The target is a DNA-binding phage zinc finger domain-containing protein from Streptomyces.

Target sequence: MARLRFPQLAVSCSWCHAPAGDLCTNPSTRRPRGDDTHHARYLHWVISTSTCPDCAAAPNSPCMTTAPALRTTLPIPHPSRETAAADTYAAQHAHNQQLQIAITPDGAR

Starting minibinder sequence: DEAVEEVAHDMIYAMNAGPGPIKDRDRDYIMMMAMLLVIKDSEEFREIRREMRRFKRENPYSNISERVHRRFMLRMERKVVRLYRRLKGQ

This is the structural model for those sequences.
Amino acid sequence: MARLRFPQLAVSCSWCHAPAGDLCTNPSTRRPRGDDTHHARYLHWVISTSTCPDCAAAPNSPCMTTAPALRTTLPIPHPSRETAAADTYAAQHAHNQQLQIAITPDGAR
Amino acid sequence: DEAVEEVAHDMIYAMNAGPGPIKDRDRDYIMMMAMLLVIKDSEEFREIRREMRRFKRENPYSNISERVHRRFMLRMERKVVRLYRRLKGQ
């Protein structure tokens, strides 16, 4: 896959509804956001890309509380799930950089 | 209680939609739920809930920034905390 400036660009934004691959948009100006994304998009990416180490929620399923007496969905993923998503991205990024170097060597022209 | 759960979900989402090493998401949610359960039968809580629903209806996500939404929800949380303290006698 092509290099993404932010890993969460791989999924749509649940805040501004920018499709996967497109930058988030600012609501007041309708201009693209080049320097960041909506935090909601980051959270969507976390949930879509990882299984939660704490509650075992599968990709695209929200985290659940872990207390046996209270089993309900959480609005925000467990911090360990964010770490798991970051680890997956780091592994993919390293692999993609290796492919990018092999395909497009610097100084060819 | 569905009304309490709805408010807790909205507030916890808004409070945690920024950076921060929050290890105990379960604890934060449980603490918010406990506070809301104390105030849930009050008219002031019903007013807070109506205000939150009106805000969401009038300001769909694509029309406001995350910062504006978070600022509103922080204001609602302060009302919840103030009401909780008053009803608990603090």

All structures and outcomes described here are computed predictions that have not been verified by measurement.

## Step 1: position 66

Changing binder glutamate 66 to tyrosine was predicted to destabilize the complex. Glu66 had rested against target Trp15, His38 and His39 and hydrogen-bonded to the backbone of His39 and Ala40. The variant could not be placed reliably, but a bulky phenol probably cannot reproduce a carboxylate's hold on that backbone.

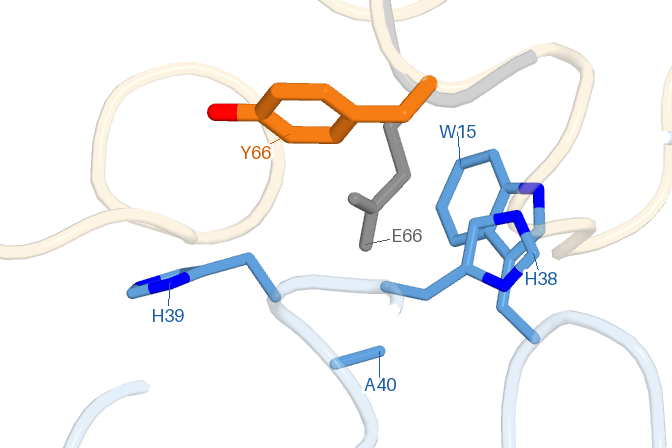
Glutamate 66 (gray) to tyrosine (orange), laid onto the earlier pose, with target Trp15, His38, His39 and Ala40 in blue. Here and below, any dashes link polar atoms that lie close in one sampled model; some don't hold up in repeat predictions, and the text doesn't count them.

## Step 2: position 65

The calculation disfavored binder serine 65 to proline. This loop serine had only grazed target Trp15 and Pro27, and the variant had no dependable pose. With so little contact to lose, proline may instead have constrained the backbone beside binder Glu66.

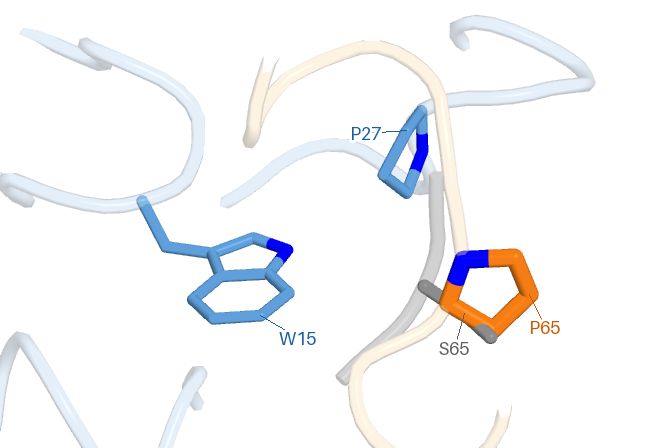
Serine 65 to proline, near target Trp15 and Pro27.

## Step 3: positions 16 and 18

Together, binder asparagine 16 to tyrosine and glycine 18 to histidine were expected to hurt. Asn16 had leaned on target Ile76, while Gly18 brushed target His39. Both substitutions added bulk, so crowding was plausible, but the new arrangement was uncertain and neither was tested alone.

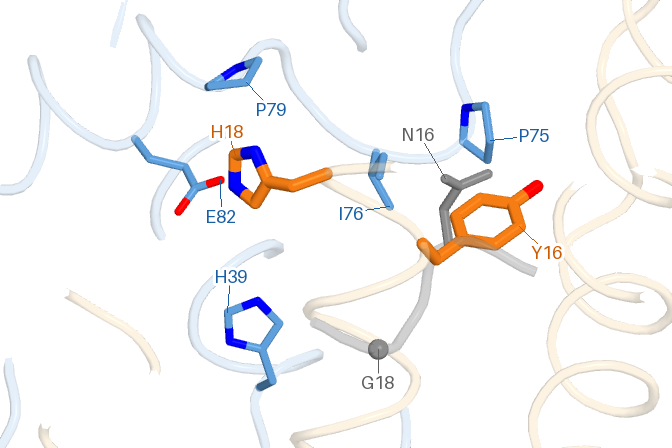
Asparagine 16 to tyrosine and glycine 18 to histidine, with target His39, Pro75 and Ile76.

## Step 4: position 63

Binder asparagine 63 to lysine was favored by the calculation, and this variant became the incumbent. The loop asparagine had lightly touched target Pro27 and Arg30, and lysine kept only the Pro27 contact. Elsewhere, binder Ile30 came to rest on target Leu70. The local contacts did not explain the gain.

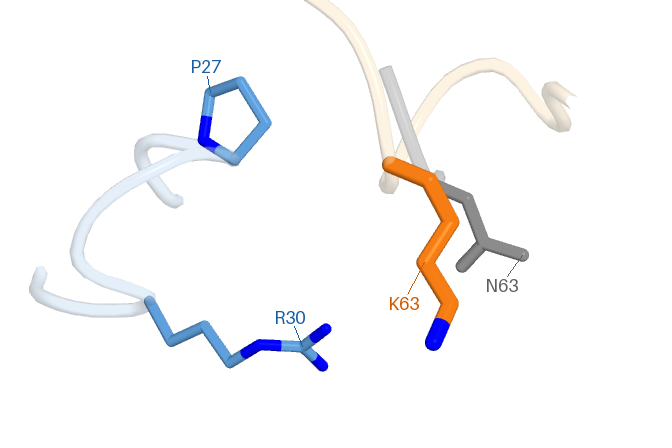
Asparagine 63 to lysine, near target Pro27 and Arg30.

## Step 5: position 66

Binder glutamate 66 to histidine was predicted to destabilize the complex severely. No trustworthy pose emerged. Like tyrosine, histidine put a ring in place of the carboxylate, again suggesting that the target backbone at His39 and Ala40 prefers an acidic hydrogen-bond acceptor.

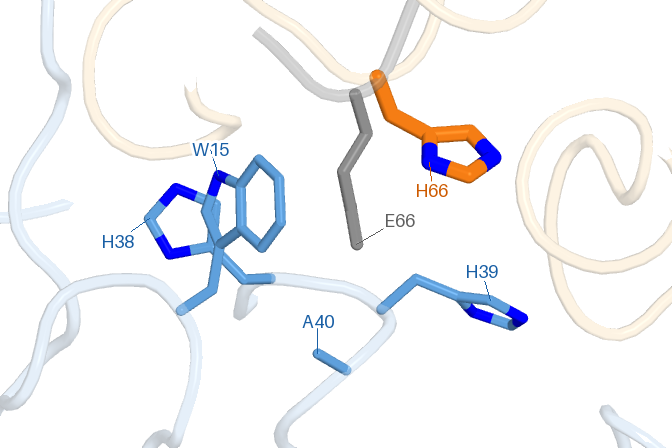
Glutamate 66 to histidine, with target Trp15, His38, His39 and Ala40.

## Step 6: position 13

Changing binder tyrosine 13 to methionine was expected to hurt badly. From the first helix, Tyr13 had covered target Pro75 and Ile76. Methionine's contacts were unresolved, but aromatic rings stack well on proline, and a flexible chain may have been a poor replacement.

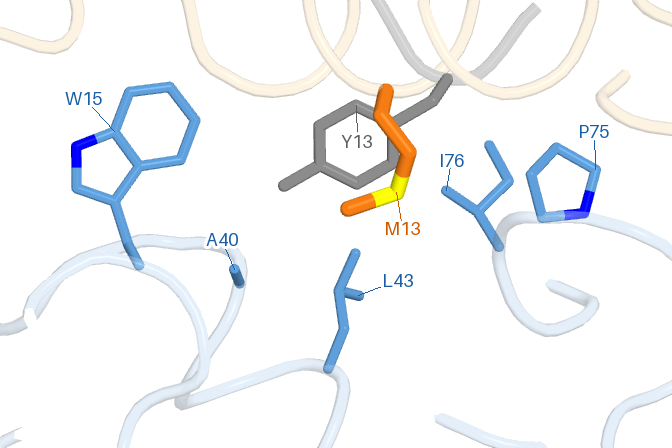
Tyrosine 13 to methionine, with target Trp15, Pro75 and Ile76.

## Step 7: positions 29 and 63

Binder tyrosine 29 to asparagine, paired with lysine 63 to aspartate, was strongly disfavored. Tyr29, in the second helix, had lain against target Thr72 and Leu74, whereas Lys63 hardly reached target Pro27. Losing the ring seemed the likelier cause, though without a reliable pose or separate tests the charge reversal could not be excluded.

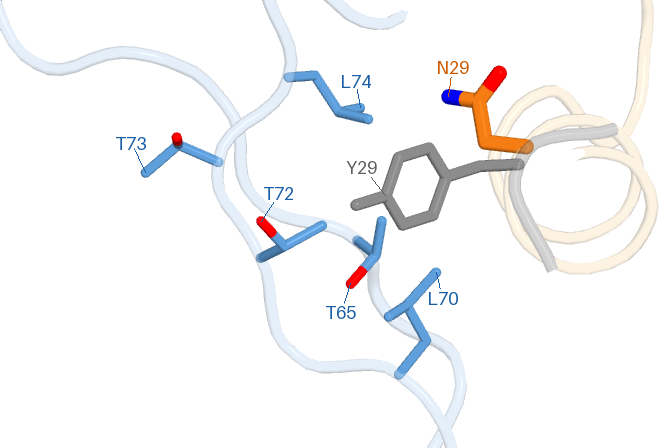
Tyrosine 29 to asparagine, with target Thr65, Thr72 and Leu74.

## Step 8: positions 17 and 26

Binder alanine 17 to methionine, paired with aspartate 26 to glutamate, was predicted to stabilize the complex greatly, and both entered the incumbent. In the loop, position 17 exchanged a backbone hydrogen bond to target His39 for packing against target Ala40.

In the second helix, Glu26 preserved aspartate's contact with target Thr65 and its hydrogen bonds to Thr66 and His78. One methylene longer, it also bonded to the target's Ala67 backbone and pressed against Thr66 and Leu74. Binder Tyr29 gained contact with target Pro75. Extra reach plausibly helped, but the credit could not be divided between the substitutions.

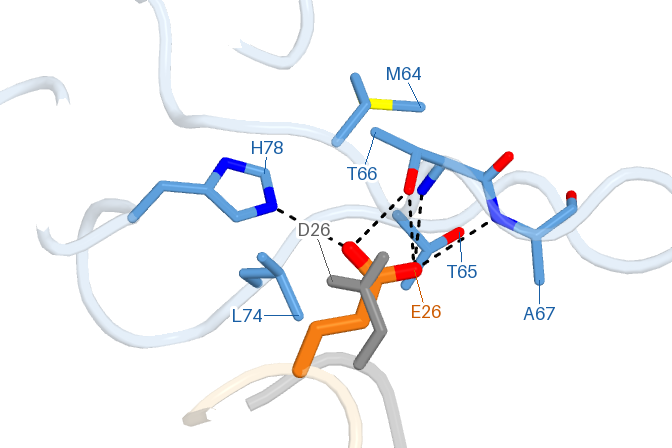
Aspartate 26 to glutamate, with target Thr65, Thr66, Ala67, Leu74 and His78.

## Step 9: position 61

The calculation heavily disfavored binder tyrosine 61 to phenylalanine. This loop tyrosine had sat against target Trp15 and hydrogen-bonded to it through its own backbone. Phenylalanine could in principle do both, and the variant had no clear pose, so the cost of removing the hydroxyl went unexplained.

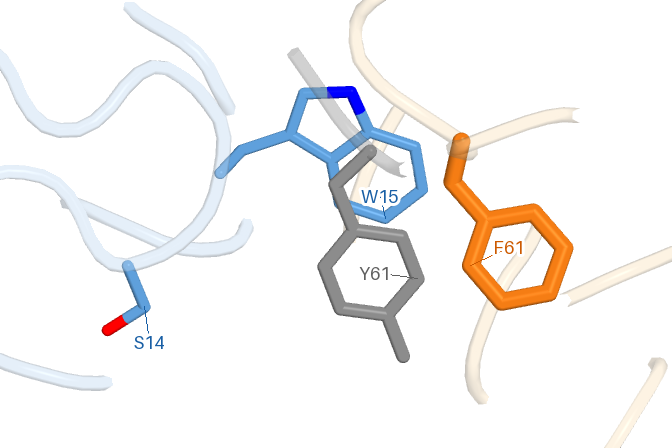
Tyrosine 61 to phenylalanine, laid onto the earlier pose, with target Ser14 and Trp15.

## Step 10: positions 9 and 64

Combining binder histidine 9 to aspartate with isoleucine 64 to serine was expected to hurt considerably. His9 had lined target Thr73, Leu74 and Pro75 and bonded to the Thr73 backbone, while the backbone of Ile64 bonded to target Trp15. The variant's placement was uncertain. Aspartate may have lost the ring's packing, or serine may have loosened the loop.

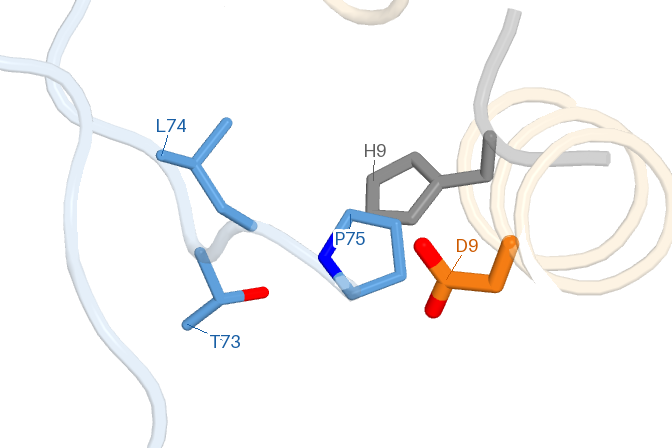
Histidine 9 to aspartate, with target Thr73, Leu74 and Pro75.

## Step 11: position 17

Binder methionine 17 to threonine was predicted to destabilize the complex sharply. Methionine had reached target Ala40, whereas threonine merely skimmed target His39. The branched side chain was probably too short, suggesting that Met17 mattered in its own right.

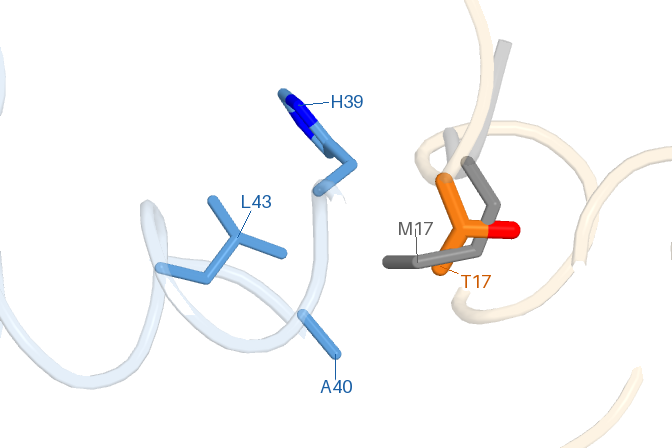
Methionine 17 to threonine, with target His39, Ala40 and Leu43.

## Step 12: position 26

Switching binder glutamate 26 to lysine was strongly disfavored. Glu26 had made hydrogen bonds with target Thr66, Ala67 and His78. No credible pose was found, but lysine's charged amine cannot accept hydrogen bonds as aspartate and glutamate do, so the network presumably broke.

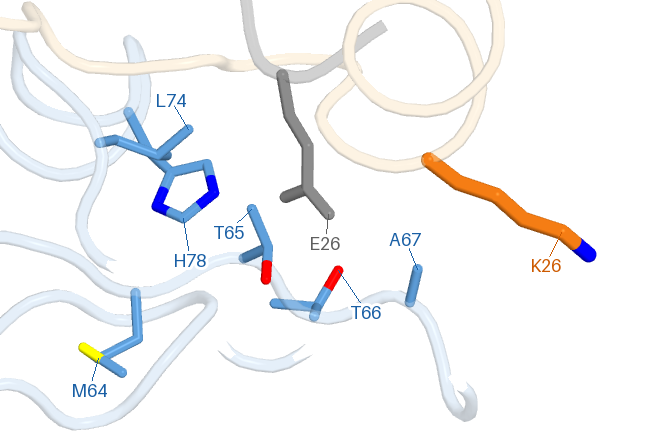
Glutamate 26 to lysine, laid onto the earlier pose, with target Thr66, Ala67 and His78.

## Step 13: positions 62 and 69

Binder serine 62 to valine and histidine 69 to valine were jointly expected to hurt a great deal. Both original residues had engaged target Trp15, Ser62 by a hydrogen bond between backbones and His69 by packing from the fourth helix. Either valine could have disturbed that arrangement, though the variant's geometry remained undetermined.

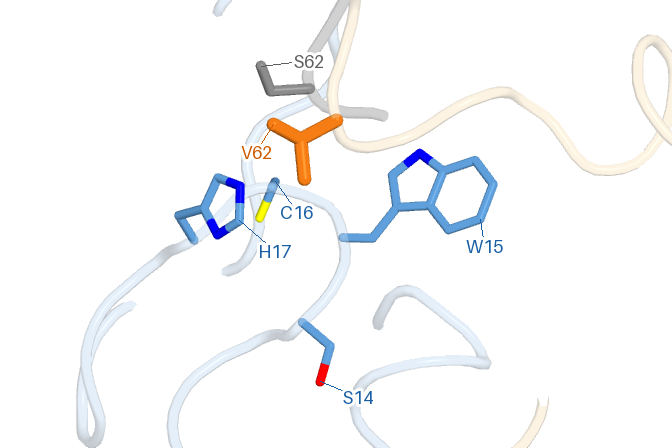
Serine 62 to valine, laid onto the earlier pose, with target Trp15 and Cys16.

## Step 14: position 17

The calculation disfavored binder methionine 17 to glutamine. Glutamine kept the contact with target Ala40, bonded to its backbone and also met target Trp15. However, binder Glu66 lost its packing on target His38 and His39 and its bond to the His39 backbone, while gaining a salt bridge to target Arg33. That disturbance may have outweighed the new contacts.

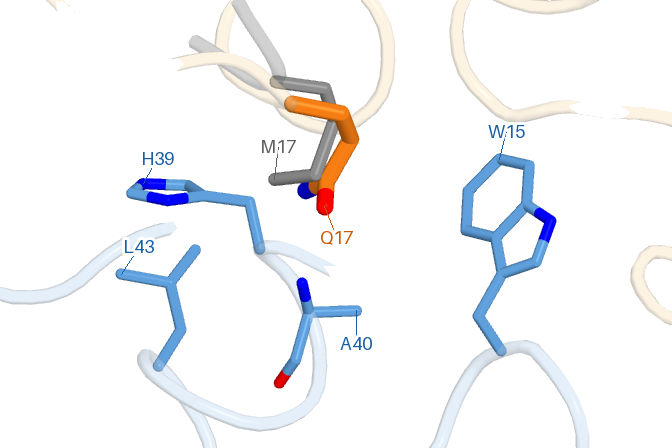
Methionine 17 to glutamine, with target Trp15, His39 and Ala40.

## Step 15: positions 25 and 64

Together, binder arginine 25 to leucine and isoleucine 64 to threonine were expected to help, giving a new incumbent. Leucine retained contact with target Ile76 but gave up arginine's other ties to the target: packing on Pro79, a bond to the Pro77 backbone and a salt bridge with Glu82. Binder Thr64 kept the backbone bond to target Trp15, and binder Glu26 lost contact with target Leu74. These changes did not account for the gain, and neither loop substitution was isolated.

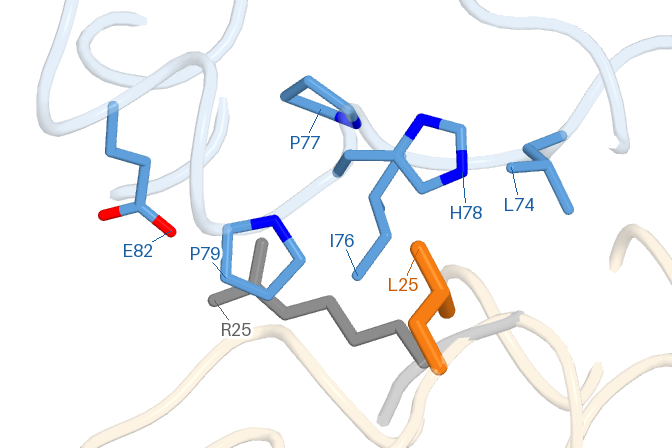
Arginine 25 to leucine, with target Ile76, Pro77, Pro79 and Glu82.

## Step 16: position 25

Binder leucine 25 to lysine was predicted to stabilize the complex and was kept. Both side chains lay against target Ile76. Nearby, the backbone of binder Gly18 gained a hydrogen bond to target His39, and binder Ile22 settled against target Tyr42 and Leu43. Lysine may therefore have helped indirectly, by letting the loop sit better.

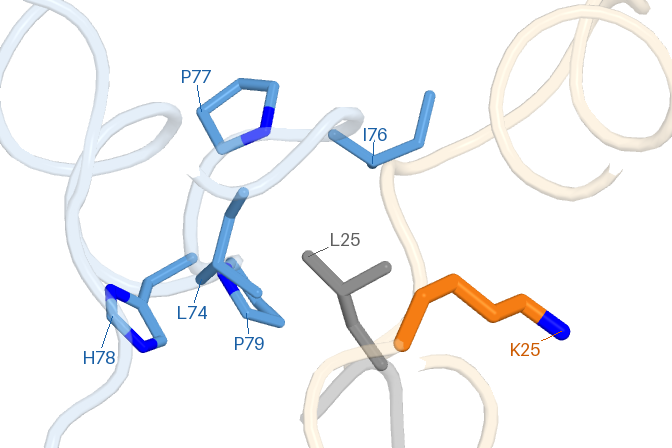
Leucine 25 to lysine, with target Ile76, Pro77 and Pro79.

## The resulting design

The best design came from step 16 and was strongly favored over the start. It carried Met17, Lys25, Glu26, Lys63 and Thr64.

Final sequence: DEAVEEVAHDMIYAMNMGPGPIKDKERDYIMMMAMLLVIKDSEEFREIRREMRRFKRENPYSKTSERVHRRFMLRMERKVVRLYRRLKGQ

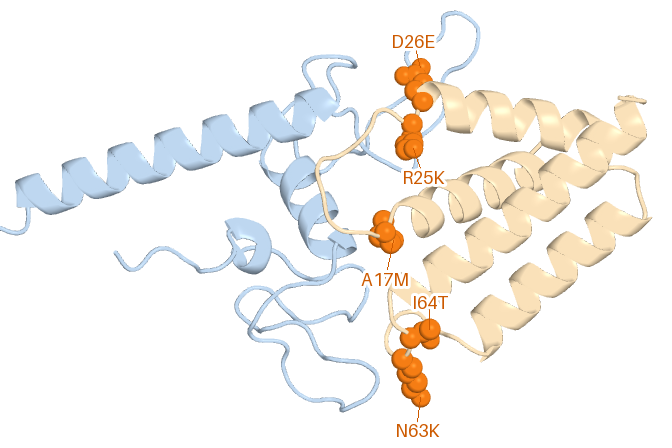
The final complex, with the target pale blue, the binder pale orange and side chains that differ from the start as orange spheres.

The predictions favored two glutamate anchors on the binder: Glu26 against target Thr66, Ala67 and His78, and Glu66 against the target backbone at His39 and Ala40. They also favored a long, nonpolar methionine at binder position 17 to reach target Ala40, and tyrosines at 13 and 61 against target Pro75 and Trp15, respectively. At binder position 25, lysine was preferred to leucine. Binder His9 and Tyr29, along target residues 72 to 75, and binder Ser62 and His69, around target Trp15, looked worth keeping, although they were changed only in paired substitutions.

On the binder, the calculations argued against rings at 66, positive charge at 26, proline at 65, threonine or glutamine at 17, methionine at 13 and phenylalanine at 61.